# Antibody interface review: a Turicibacter helix-turn-helix protein

The target is a DNA-binding helix-turn-helix protein from Turicibacter.

Target sequence: MNGIGSKIRVERNKHGWTQVELANKMNLSKQTINNWEHGRRIPDIQTLKELSNLFNVSLEYLVGESSPAVPENHLVNTVNKIKDTFGDDAVVLFKDISDFDEEDFEKLKTLVELVKNQKK

Starting antibody Fv, numbered sequentially along each chain: VH: EVQLVESGGGLVQPGGSLRLSCAASGFTISSGRMHWVRQAPGKGLEWVARIDPRKGEIRYADSVKGRFTISADTSKNTAYLQMNSLRAEDTAVYYCAREKLLEGVLTGHLEYWGQGTLVTVSS VL: DIQMTQSPSSLSASVGDRVTITCRASQDIDDDDDNDVAWYQQKPGKAPKLLIYWTSNLQSGVPSRFSGSGSGTDFTLTISSLQPEDFATYYCQQSNKNSSTFGQGTKVEIK

Here is the predicted structure of the unmutated complex.
């Protein structure tokens, strides 16, 4: 059974962020993030909603109700964020991925994991 | 079913060498970090070394640095501890352990342990 | 290396008692994003068993009477209602990017 603090820490690490970096994104102190992750404080509901959007996970996942699921509106938000960040290169990439078979997609997931792990 | 089986322990004279093996099943050792932890008779736990086989990242306790070498053979799904220049204080049960992953994130904490193998360094 | 000092070194308690074991780090654990504290139970002749990870998270299959807390240099394992099967030695552990260290252990005797 994973508490809210451990889920914040898991999601922060999946994004490759330090506690300082997450704190800056939330306009909070590193101490606040540290208190959450060690279970000394629980974020209020408004803060949990902000975290769910920032991490692109459901609120239900953060509070321990479900596995990490990306709701359909979070998927659209993710696509828009990538397009806003990388422009037309993202559009080309998504078109290429839409033609992948399962073998190609598994290779892509492996490459994405490698890139994520190199940031640590 | 995750299982770790240590082997290679035994009696050795001071200054001698031994190689310990940790055969893993139920997971691929390249998926996380593998550790060695030892326990002298009647004493507490002492962390010895760890390896991330995918990244090749290795760390040692100061007490063994320069004398022990941790390695992994991913084709055999086995971790190793080469122990050289053994001393009486190296006498212990040696455990291998698999680090807990939480949704792919390394935790630093040891979820699965082998049964241990006894190393006795005595003249 | 960070030293972990447990207290007490041993204790004796009755079934149903609340038991508290503490662990003090030689350096502030909160200073390192990647450092955290775990607790292990070890029974004679057996390998250690993970109880608590990341300060306060209960490992799967561990009874809810076990809990962990702490910050900075001070960390605590609590057994809310001691059971006969809780006779064991308990170890804290810190783990960071460079190394890992265990406390010296706390032996809990049921009486």
């Amino acid at each position: 059974m994973n508490g809210i603090g451990s889920k914040i820490r898991v999601e922060r690490n999946k994004h490759g962020w330090t506690q300082v970096e997450l704190a800056n994104k939330m306009n909070l102190s590193k101490q606040t993030i540290n208190n959450w992750e060690h279970g000394r404080r629980i974020p209020d509901i408004q803060t949990l909603k902000e975290l769910s959007n920032l991490f692109n996970v459901s609120l239900e996942y953060l509070v321990g109700e479900s596995s990490p699921a990306v709701p359909e509106n979070h998927l659209v938000n993710t696509v828009n964020k990538i397009k806003d960040t990388f422009g037309d290169d993202a559009v080309v990439l998504f078109k290429d991925i839409s033609d992948f078979d399962e073998e190609d997609f598994e290779k892509l997931k492996t490459l994405v994991e490698l890139v994520k792990n190199q940031k640590k | 079913e995750v299982q770790l089986v240590e082997s290679g322990g035994g009696l050795v004279q001071p200054g001698g060498s031994l190689r310990l093996s940790c055969a893993a099943s139920g997971f691929t050792i390249s998926s996380g970090r593998m550790h060695w932890v030892r326990q002298a008779p009647g004493k507490g736990l002492e962390w010895v070394a760890r390896i991330d086989p995918r990244k090749g990242e290795i760390r040692y306790a100061d007490s063994v640095k320069g004398r022990f070498t941790i390695s992994a053979d991913t084709s055999k799904n086995t971790a190793y501890l080469q122990m050289n220049s053994l001393r009486a204080e190296d006498t212990a049960v040696y455990y291998c352990a698999r680090e807990k992953l939480l949704e792919g994130v390394l935790t630093g904490h040891l979820e699965y342990w082998g049964q241990g193998t006894l190393v006795t360094v005595s003249s | 290396d960070i030293q972990m000092t447990q207290s007490p070194s041993s204790l004796s308690a009755s079934v149903g008692d609340r038991v508290t074991i503490t662990c003090r780090a030689s350096q502030d654990i909160d200073d390192d994003d990647d450092n955290d504290v775990a607790w292990y139970q070890q029974k004679p002749g057996k390998a250690p068993k993970l109880l608590i990870y990341w300060t306060s998270n209960l490992q799967s299959g561990v009874p809810s009477r076990f809990s962990g807390s702490g910050s900075g240099t001070d960390f605590t394992l609590t057994i809310s209602s001691l059971q006969p099967e809780d006779f064991a030695t308990y170890y804290c552990q810190q783990s960071n990017k460079n190394s890992s260290t265990f406390g010296q252990g706390t032996k809990v005797e049921i009486k």

All structures and binding changes here are computed predictions, not measurements.

## Light-chain CDR-L1 and CDR-L2

The design with light-chain N35->Y and L58->D seems, in the model, to bind about as strongly as the starting baseline. N35 in CDR-L1 only grazes target R9 and H38, and the tyrosine merely brushes R9. Position 58 in CDR-L2 gives up a faint contact with target M1. Both sites appear peripheral, and the baseline stands.

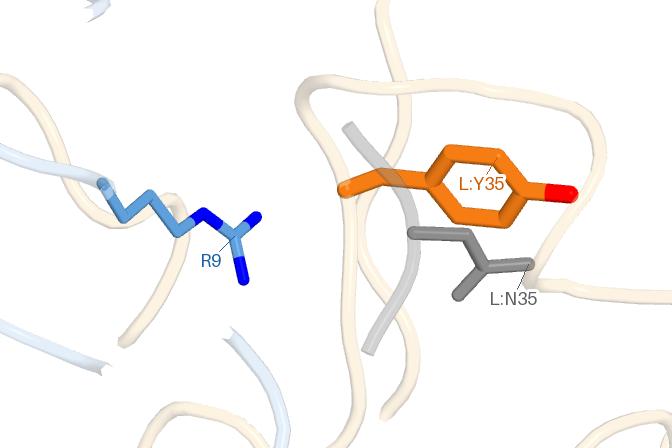
Light-chain N35->Y beside target R9, with the old side chain gray, the new one orange and target residues blue. Each close-up shows one of several predicted models, with close polar atoms joined by dashes; a bond that most other predictions lack is treated as absent in the text.

Should the binder carry light-chain S56->N and N57->T, its affinity is predicted to fall. The new side chains keep the old hydrogen bonds, from 56 to the target H38 backbone and from 57 to target S6, and light-chain D33 adds contact with target T18. The contacts do not explain the loss, and the pair is dropped.

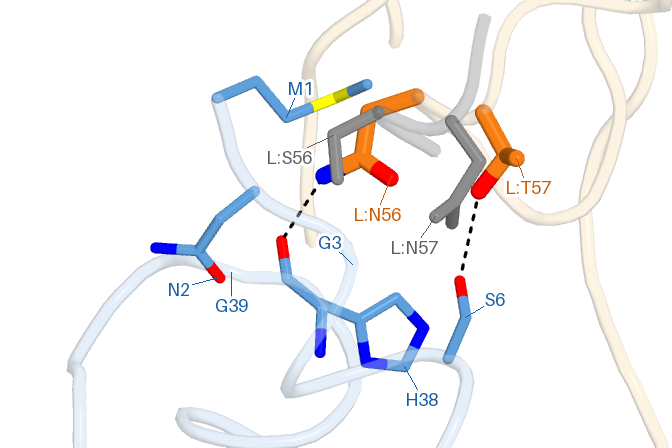
Light-chain S56->N and N57->T near target S6, H38 and G39.

## The contacts around target R9, V10 and R40

For heavy-chain V105->H with light-chain D30->N, predicted binding is lower. In the baseline, V105 in CDR-H3 rests against target V10 and N13, while D30 forms a salt bridge with target R40. The variant cannot be placed reliably, so its contacts are unknown. A bulkier, polar ring at 105 or the missing charge at 30 could be responsible.

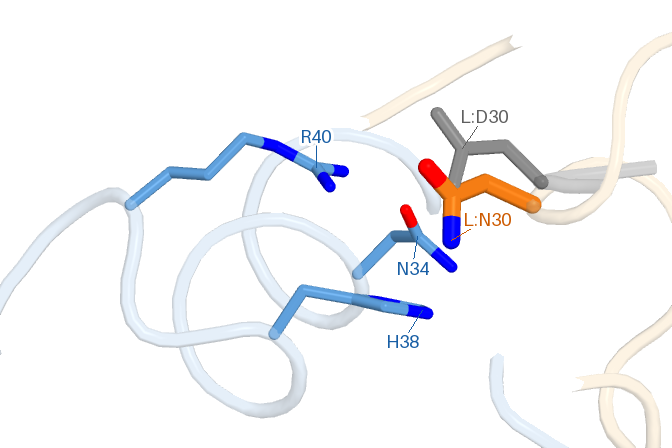
Light-chain D30->N near target N34, H38 and R40, with the variant overlaid on the baseline pose.

The thing to know about light-chain D36->S with W54->E is that the pair greatly weakens the predicted interaction. Baseline D36 pairs with the charge of target R9 and hydrogen-bonds to H38, while W54 covers target S6, R9 and V10. No dependable pose emerges, but losing both a salt bridge and a broad aromatic surface probably strips R9 of its main partners.

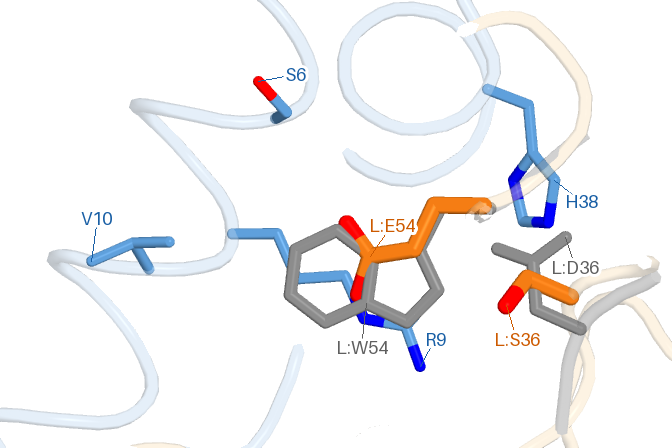
Light-chain W54->E and D36->S near target S6, R9, V10 and H38, with the variant overlaid on the baseline pose.

Here is the takeaway for light-chain D30->N with W54->Q: modelled binding deteriorates. Asparagine cannot form the salt bridge to target R40, and glutamine offers much less surface than tryptophan for target S6, R9 and V10. The pose is uncertain, so these remain inferences.

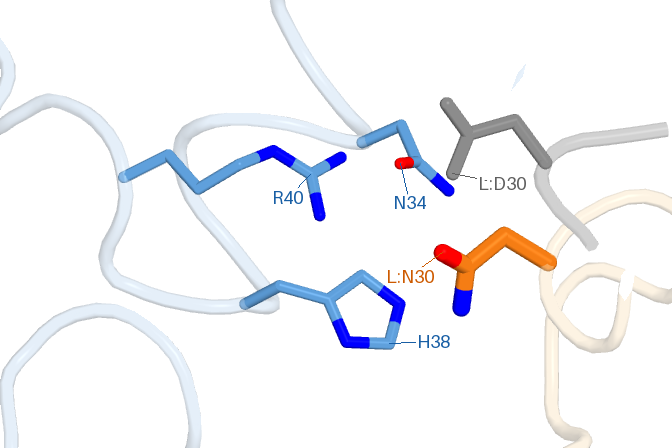
Light-chain D30->N near target N34, H38 and R40.

The variant with light-chain W54->S and L58->Y appears to bind less strongly than the baseline, as computed. It too lacks a trustworthy pose. Since position 58 hardly meets the target, shrinking the tryptophan to serine is the likelier cause.

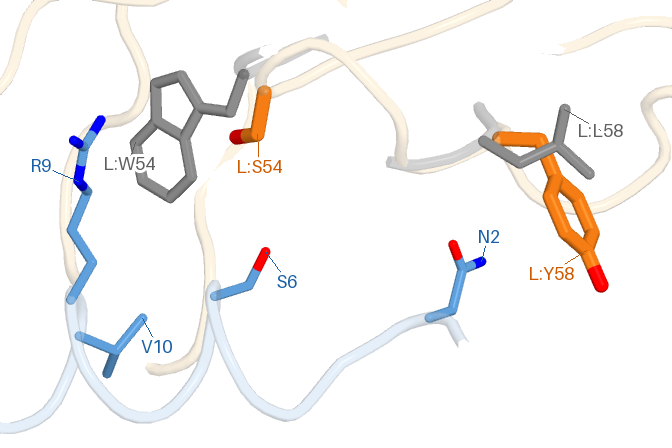
Light-chain W54->S and L58->Y near target N2, S6, R9 and V10.

If the binder takes heavy-chain R54->Y with light-chain D30->Y and D36->Q, its affinity is expected to fall sharply. Heavy-chain R54, in CDR-H2, has no stable target contact in the baseline, whereas the aspartates pair with target R40 and R9. The variant's placement is unresolved, but removing both charges plausibly explains the drop. The starting design remains the baseline.

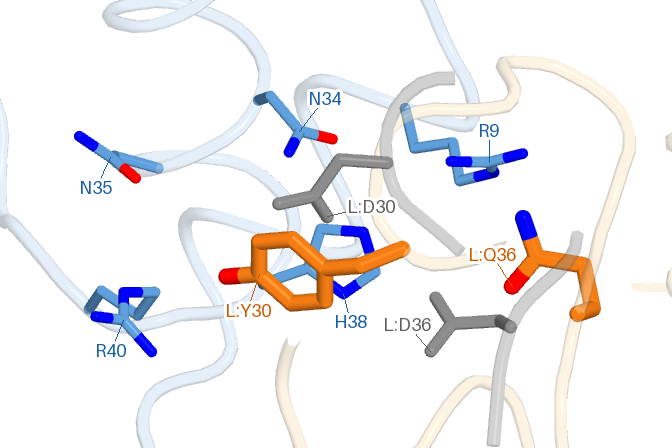
Light-chain D30->Y and D36->Q near target R9, N34, H38 and R40.

## CDR-H3 and the light-chain loops

For heavy-chain E103->Q with light-chain D33->E and N57->Y, computed binding is higher, and this design becomes the baseline. Heavy-chain E103 forms a salt bridge with target K14 but lies near the like charge of E11. Neutral glutamine removes that repulsion, hydrogen-bonds to target K14 and Y61, and also reaches N80 and D84.

The longer light-chain E33 trades a salt bridge with target K30 for one with R12. Light-chain N57 only hydrogen-bonds to target S6, whereas tyrosine lies across G3, G5, S6, E37 and H38 and bonds to the nearby backbone. Glycines leave backbone exposed, which may suit a flat ring with a hydroxyl. The heavy chain also gains contacts with target D84, T85 and D88, while light-chain D30 and D36 lose theirs with target N34 and H38, respectively. No single substitution can take the credit.

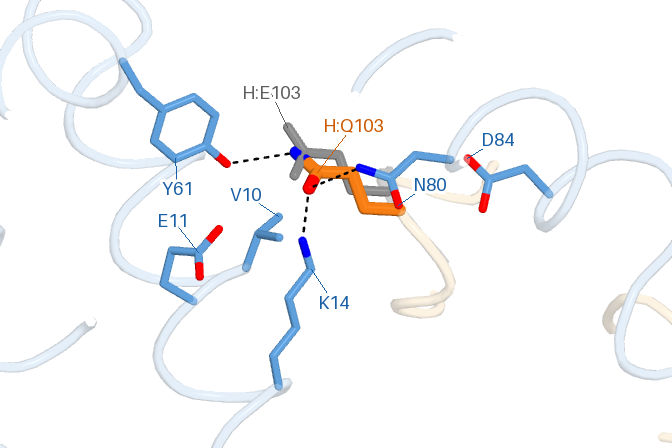
Heavy-chain E103->Q among target V10, E11, K14, Y61, N80 and D84, with the old binder overlaid on the new pose.

What matters about heavy-chain L101->T with light-chain S56->V is that the pair strengthens the predicted interaction, so both are kept. Valine replaces serine's hydrogen bond to the target H38 backbone with nonpolar packing against that residue. Threonine gives up leucine's contact with target D84. The pose shifts, releasing other heavy-chain contacts with D84 and T85, while the light-chain D30 backbone bonds to target N34. That suggests the D84 region is dispensable.

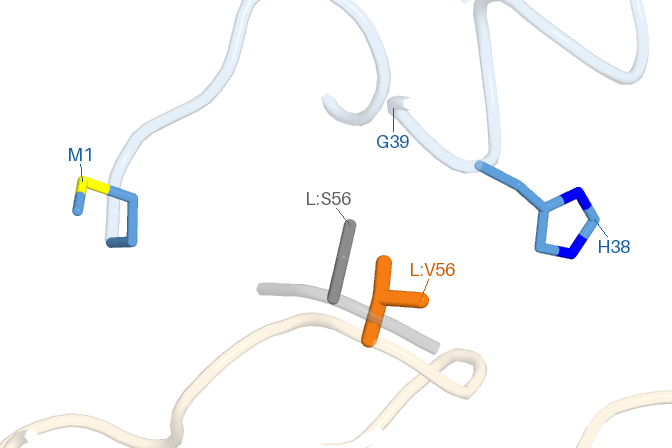
Light-chain S56->V near target M1, H38 and G39.

The takeaway for heavy-chain T107->V with light-chain D31->N is that predicted binding improves, and both join the baseline. Neither residue at 107 has a persistent target contact, and position 31 keeps its backbone hydrogen bond to target K30. The contacts leave this gain unexplained.

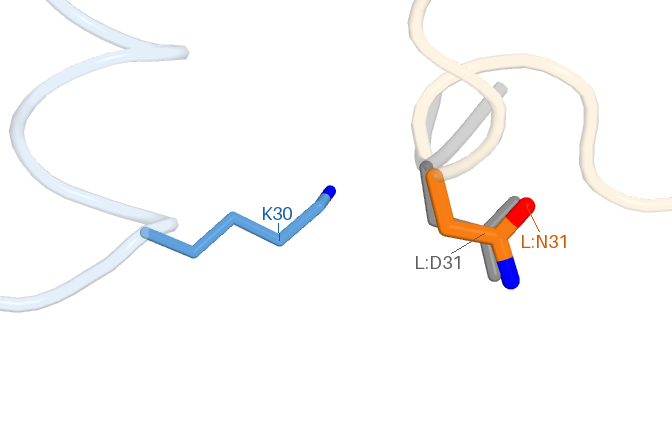
Light-chain D31->N beside target K30.

## CDR-L1 and the light-chain periphery

It seems that light-chain N31->S with E33->L leaves modelled binding about level with the baseline. Serine loses the bond to target K30, and leucine gives up all of glutamate's contacts with target R9, R12, T18 and Q19. In a shifted pose, light-chain D32 takes over at T18 and Q19, and D30 switches from target R40 to K30. Neighbouring aspartates may thus compensate. The baseline is unchanged.

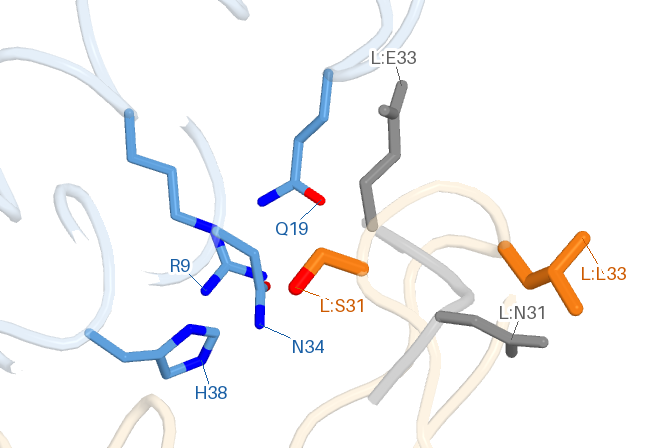
Light-chain E33->L and N31->S near target R9, Q19, N34 and H38, with the old binder overlaid on the new pose.

Should the binder carry light-chain L58->I and S95->G, its affinity is expected to hold steady. Neither position 58 nor position 95, in CDR-L3, engages the target consistently before or after. Neither substitution is adopted.

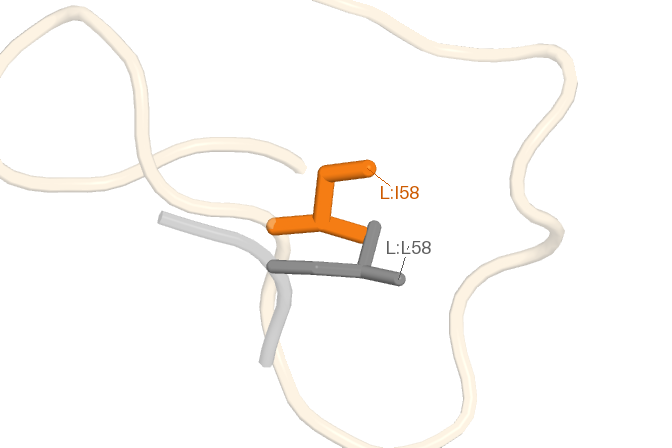
Light-chain L58->I, with no target residue close enough to show.

For light-chain D30->G with D36->Y, predicted binding is far lower. Glycine bonds through its backbone to target H38 and R40, and tyrosine contacts and hydrogen-bonds to target R9 and H38. Yet both salt bridges vanish, along with the backbone bond from light-chain framework G70 to R40. Neutral contacts seem a poor replacement for charge pairing here, and the design is set aside.

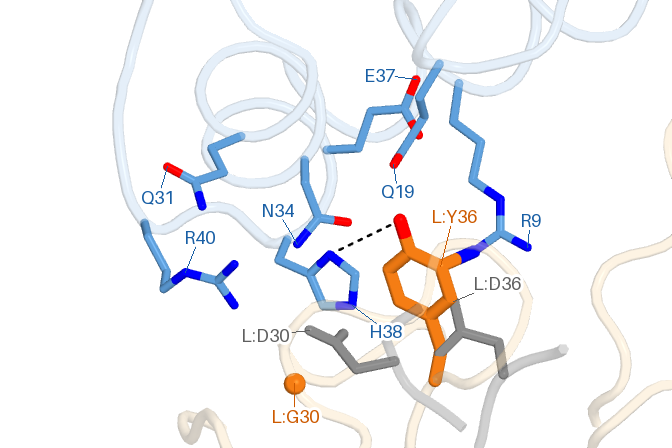
Light-chain D36->Y and D30->G near target R9, N34, H38 and R40.

## CDR-L2 and its neighbours

The point about light-chain W54->F with Y57->W is that the pair markedly weakens the computed interaction. Phenylalanine retains target R9 but loses S6 and V10. Tryptophan at 57 still covers target G5 and S6 and bonds to the E37 backbone, but loses the bond to the S6 backbone. Light-chain E33 also loses its salt bridge to target R12. Aromatic character alone appears insufficient, and the baseline stays.

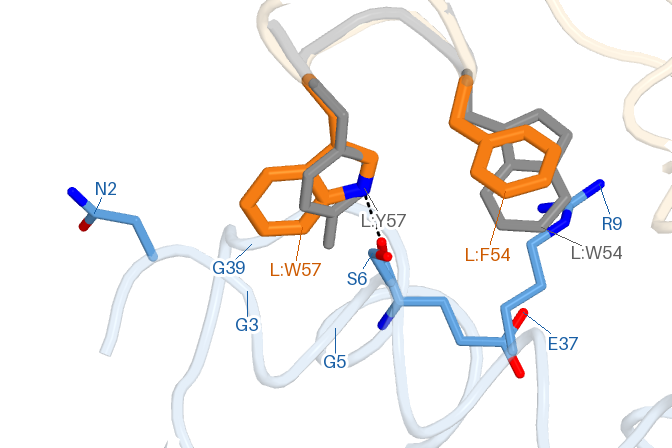
Light-chain Y57->W and W54->F near target G5, S6, R9 and E37.

Here is the result for light-chain E33->D, V56->Y and Y57->H: predicted binding deteriorates severely. Aspartate keeps target R12 and Q19 but loses R9 and T18. Tyrosine at 56 extends beyond target H38 to N2 and G39. Histidine at 57 touches only target S6, without tyrosine's backbone bonds. Those losses may outweigh the added surface at 56, and none of the three is kept.

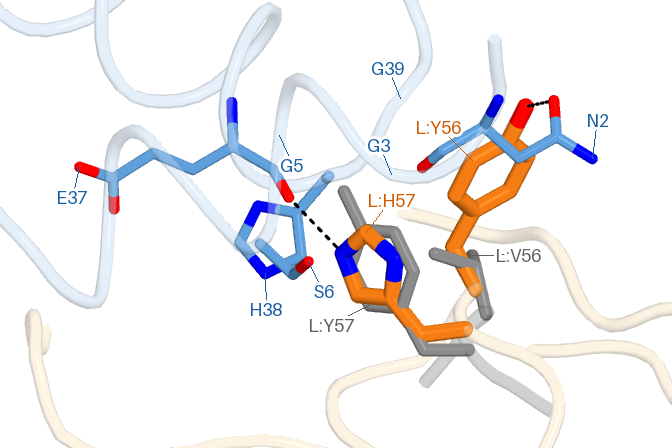
Light-chain Y57->H and V56->Y near target N2, S6, E37, H38 and G39.

The design with heavy-chain V105->L and light-chain E33->R and Y57->W appears, by prediction, to bind far less strongly than the baseline. Leucine preserves the contacts with target V10 and N13, while tryptophan again lacks the bond to the target S6 backbone. Arginine at 33 finds no lasting partner, perhaps repelled by target R9 and R12. The pose moves, and light-chain D30 loses target N34 and R40, although light-chain D32 picks up R12. The baseline holds.

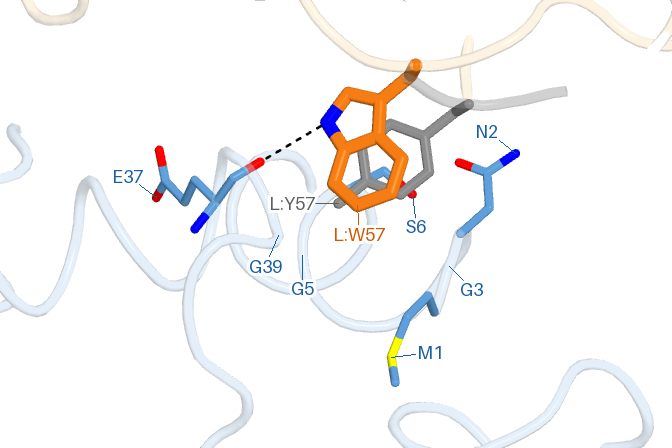
Light-chain Y57->W near target G5, S6, E37 and G39.

## The CDR-L1 aspartates

If the binder takes light-chain D30->S and D36->S, its affinity is predicted to fall. The short, neutral serines only skim target R40 and R9, where the aspartates form salt bridges. Light-chain G70 again loses its bond to R40, and a new bond from light-chain N31 to target Q31 evidently does not compensate. The pair is not carried forward.

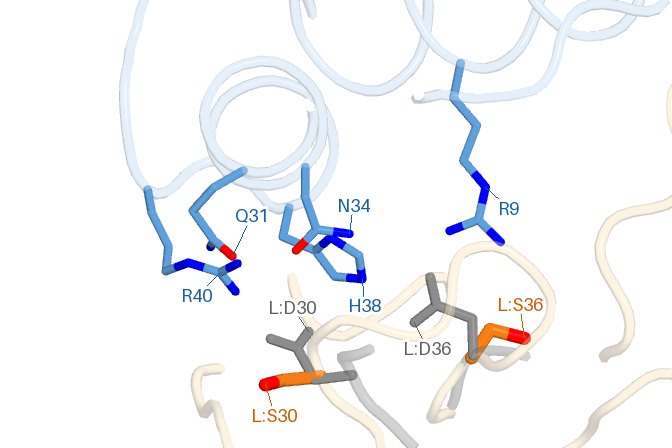
Light-chain D30->S and D36->S near target R9, Q31, N34, H38 and R40.

## What the target wants from a binder

The best design carries heavy-chain L101->T, E103->Q and T107->V, with light-chain D31->N, D33->E, S56->V and N57->Y. It is predicted to bind far better than the start, with a confidently modelled interface.

Final sequence: VH: EVQLVESGGGLVQPGGSLRLSCAASGFTISSGRMHWVRQAPGKGLEWVARIDPRKGEIRYADSVKGRFTISADTSKNTAYLQMNSLRAEDTAVYYCAREKTLQGVLVGHLEYWGQGTLVTVSS VL: DIQMTQSPSSLSASVGDRVTITCRASQDIDNDEDNDVAWYQQKPGKAPKLLIYWTVYLQSGVPSRFSGSGSGTDFTLTISSLQPEDFATYYCQQSNKNSSTFGQGTKVEIK

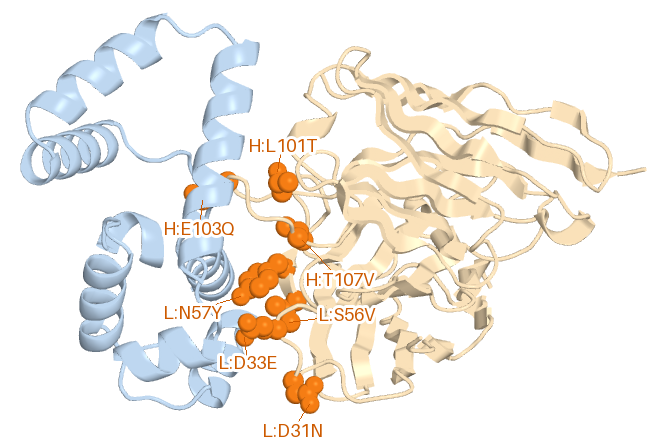
The final complex, with the target pale blue, the binder pale orange and side chains that differ from the start as orange spheres.

The predictions favor acidic CDR-L1 side chains facing the target's arginines: light-chain D30 for R40, D36 for R9 and, less strictly, E33 for R12. In CDR-L2 they favor light-chain W54 across target S6, R9 and V10, a compact V56 against target H38, and Y57 bonding to the backbone of target S6 and E37. In CDR-H3 they favor heavy-chain L102 and V105 against target V10, with neutral Q103 bonding to target K14 and Y61.

Substitutions are only tested in groups, so individual effects are inferred. Still, every design replacing light-chain D30, D36, W54 or Y57 is predicted to bind worse, which argues for keeping all four and avoiding even aromatic swaps at 54 and 57. Positive charge at light-chain 33 also looks risky, while light-chain positions 35, 58 and 95 appear to offer little.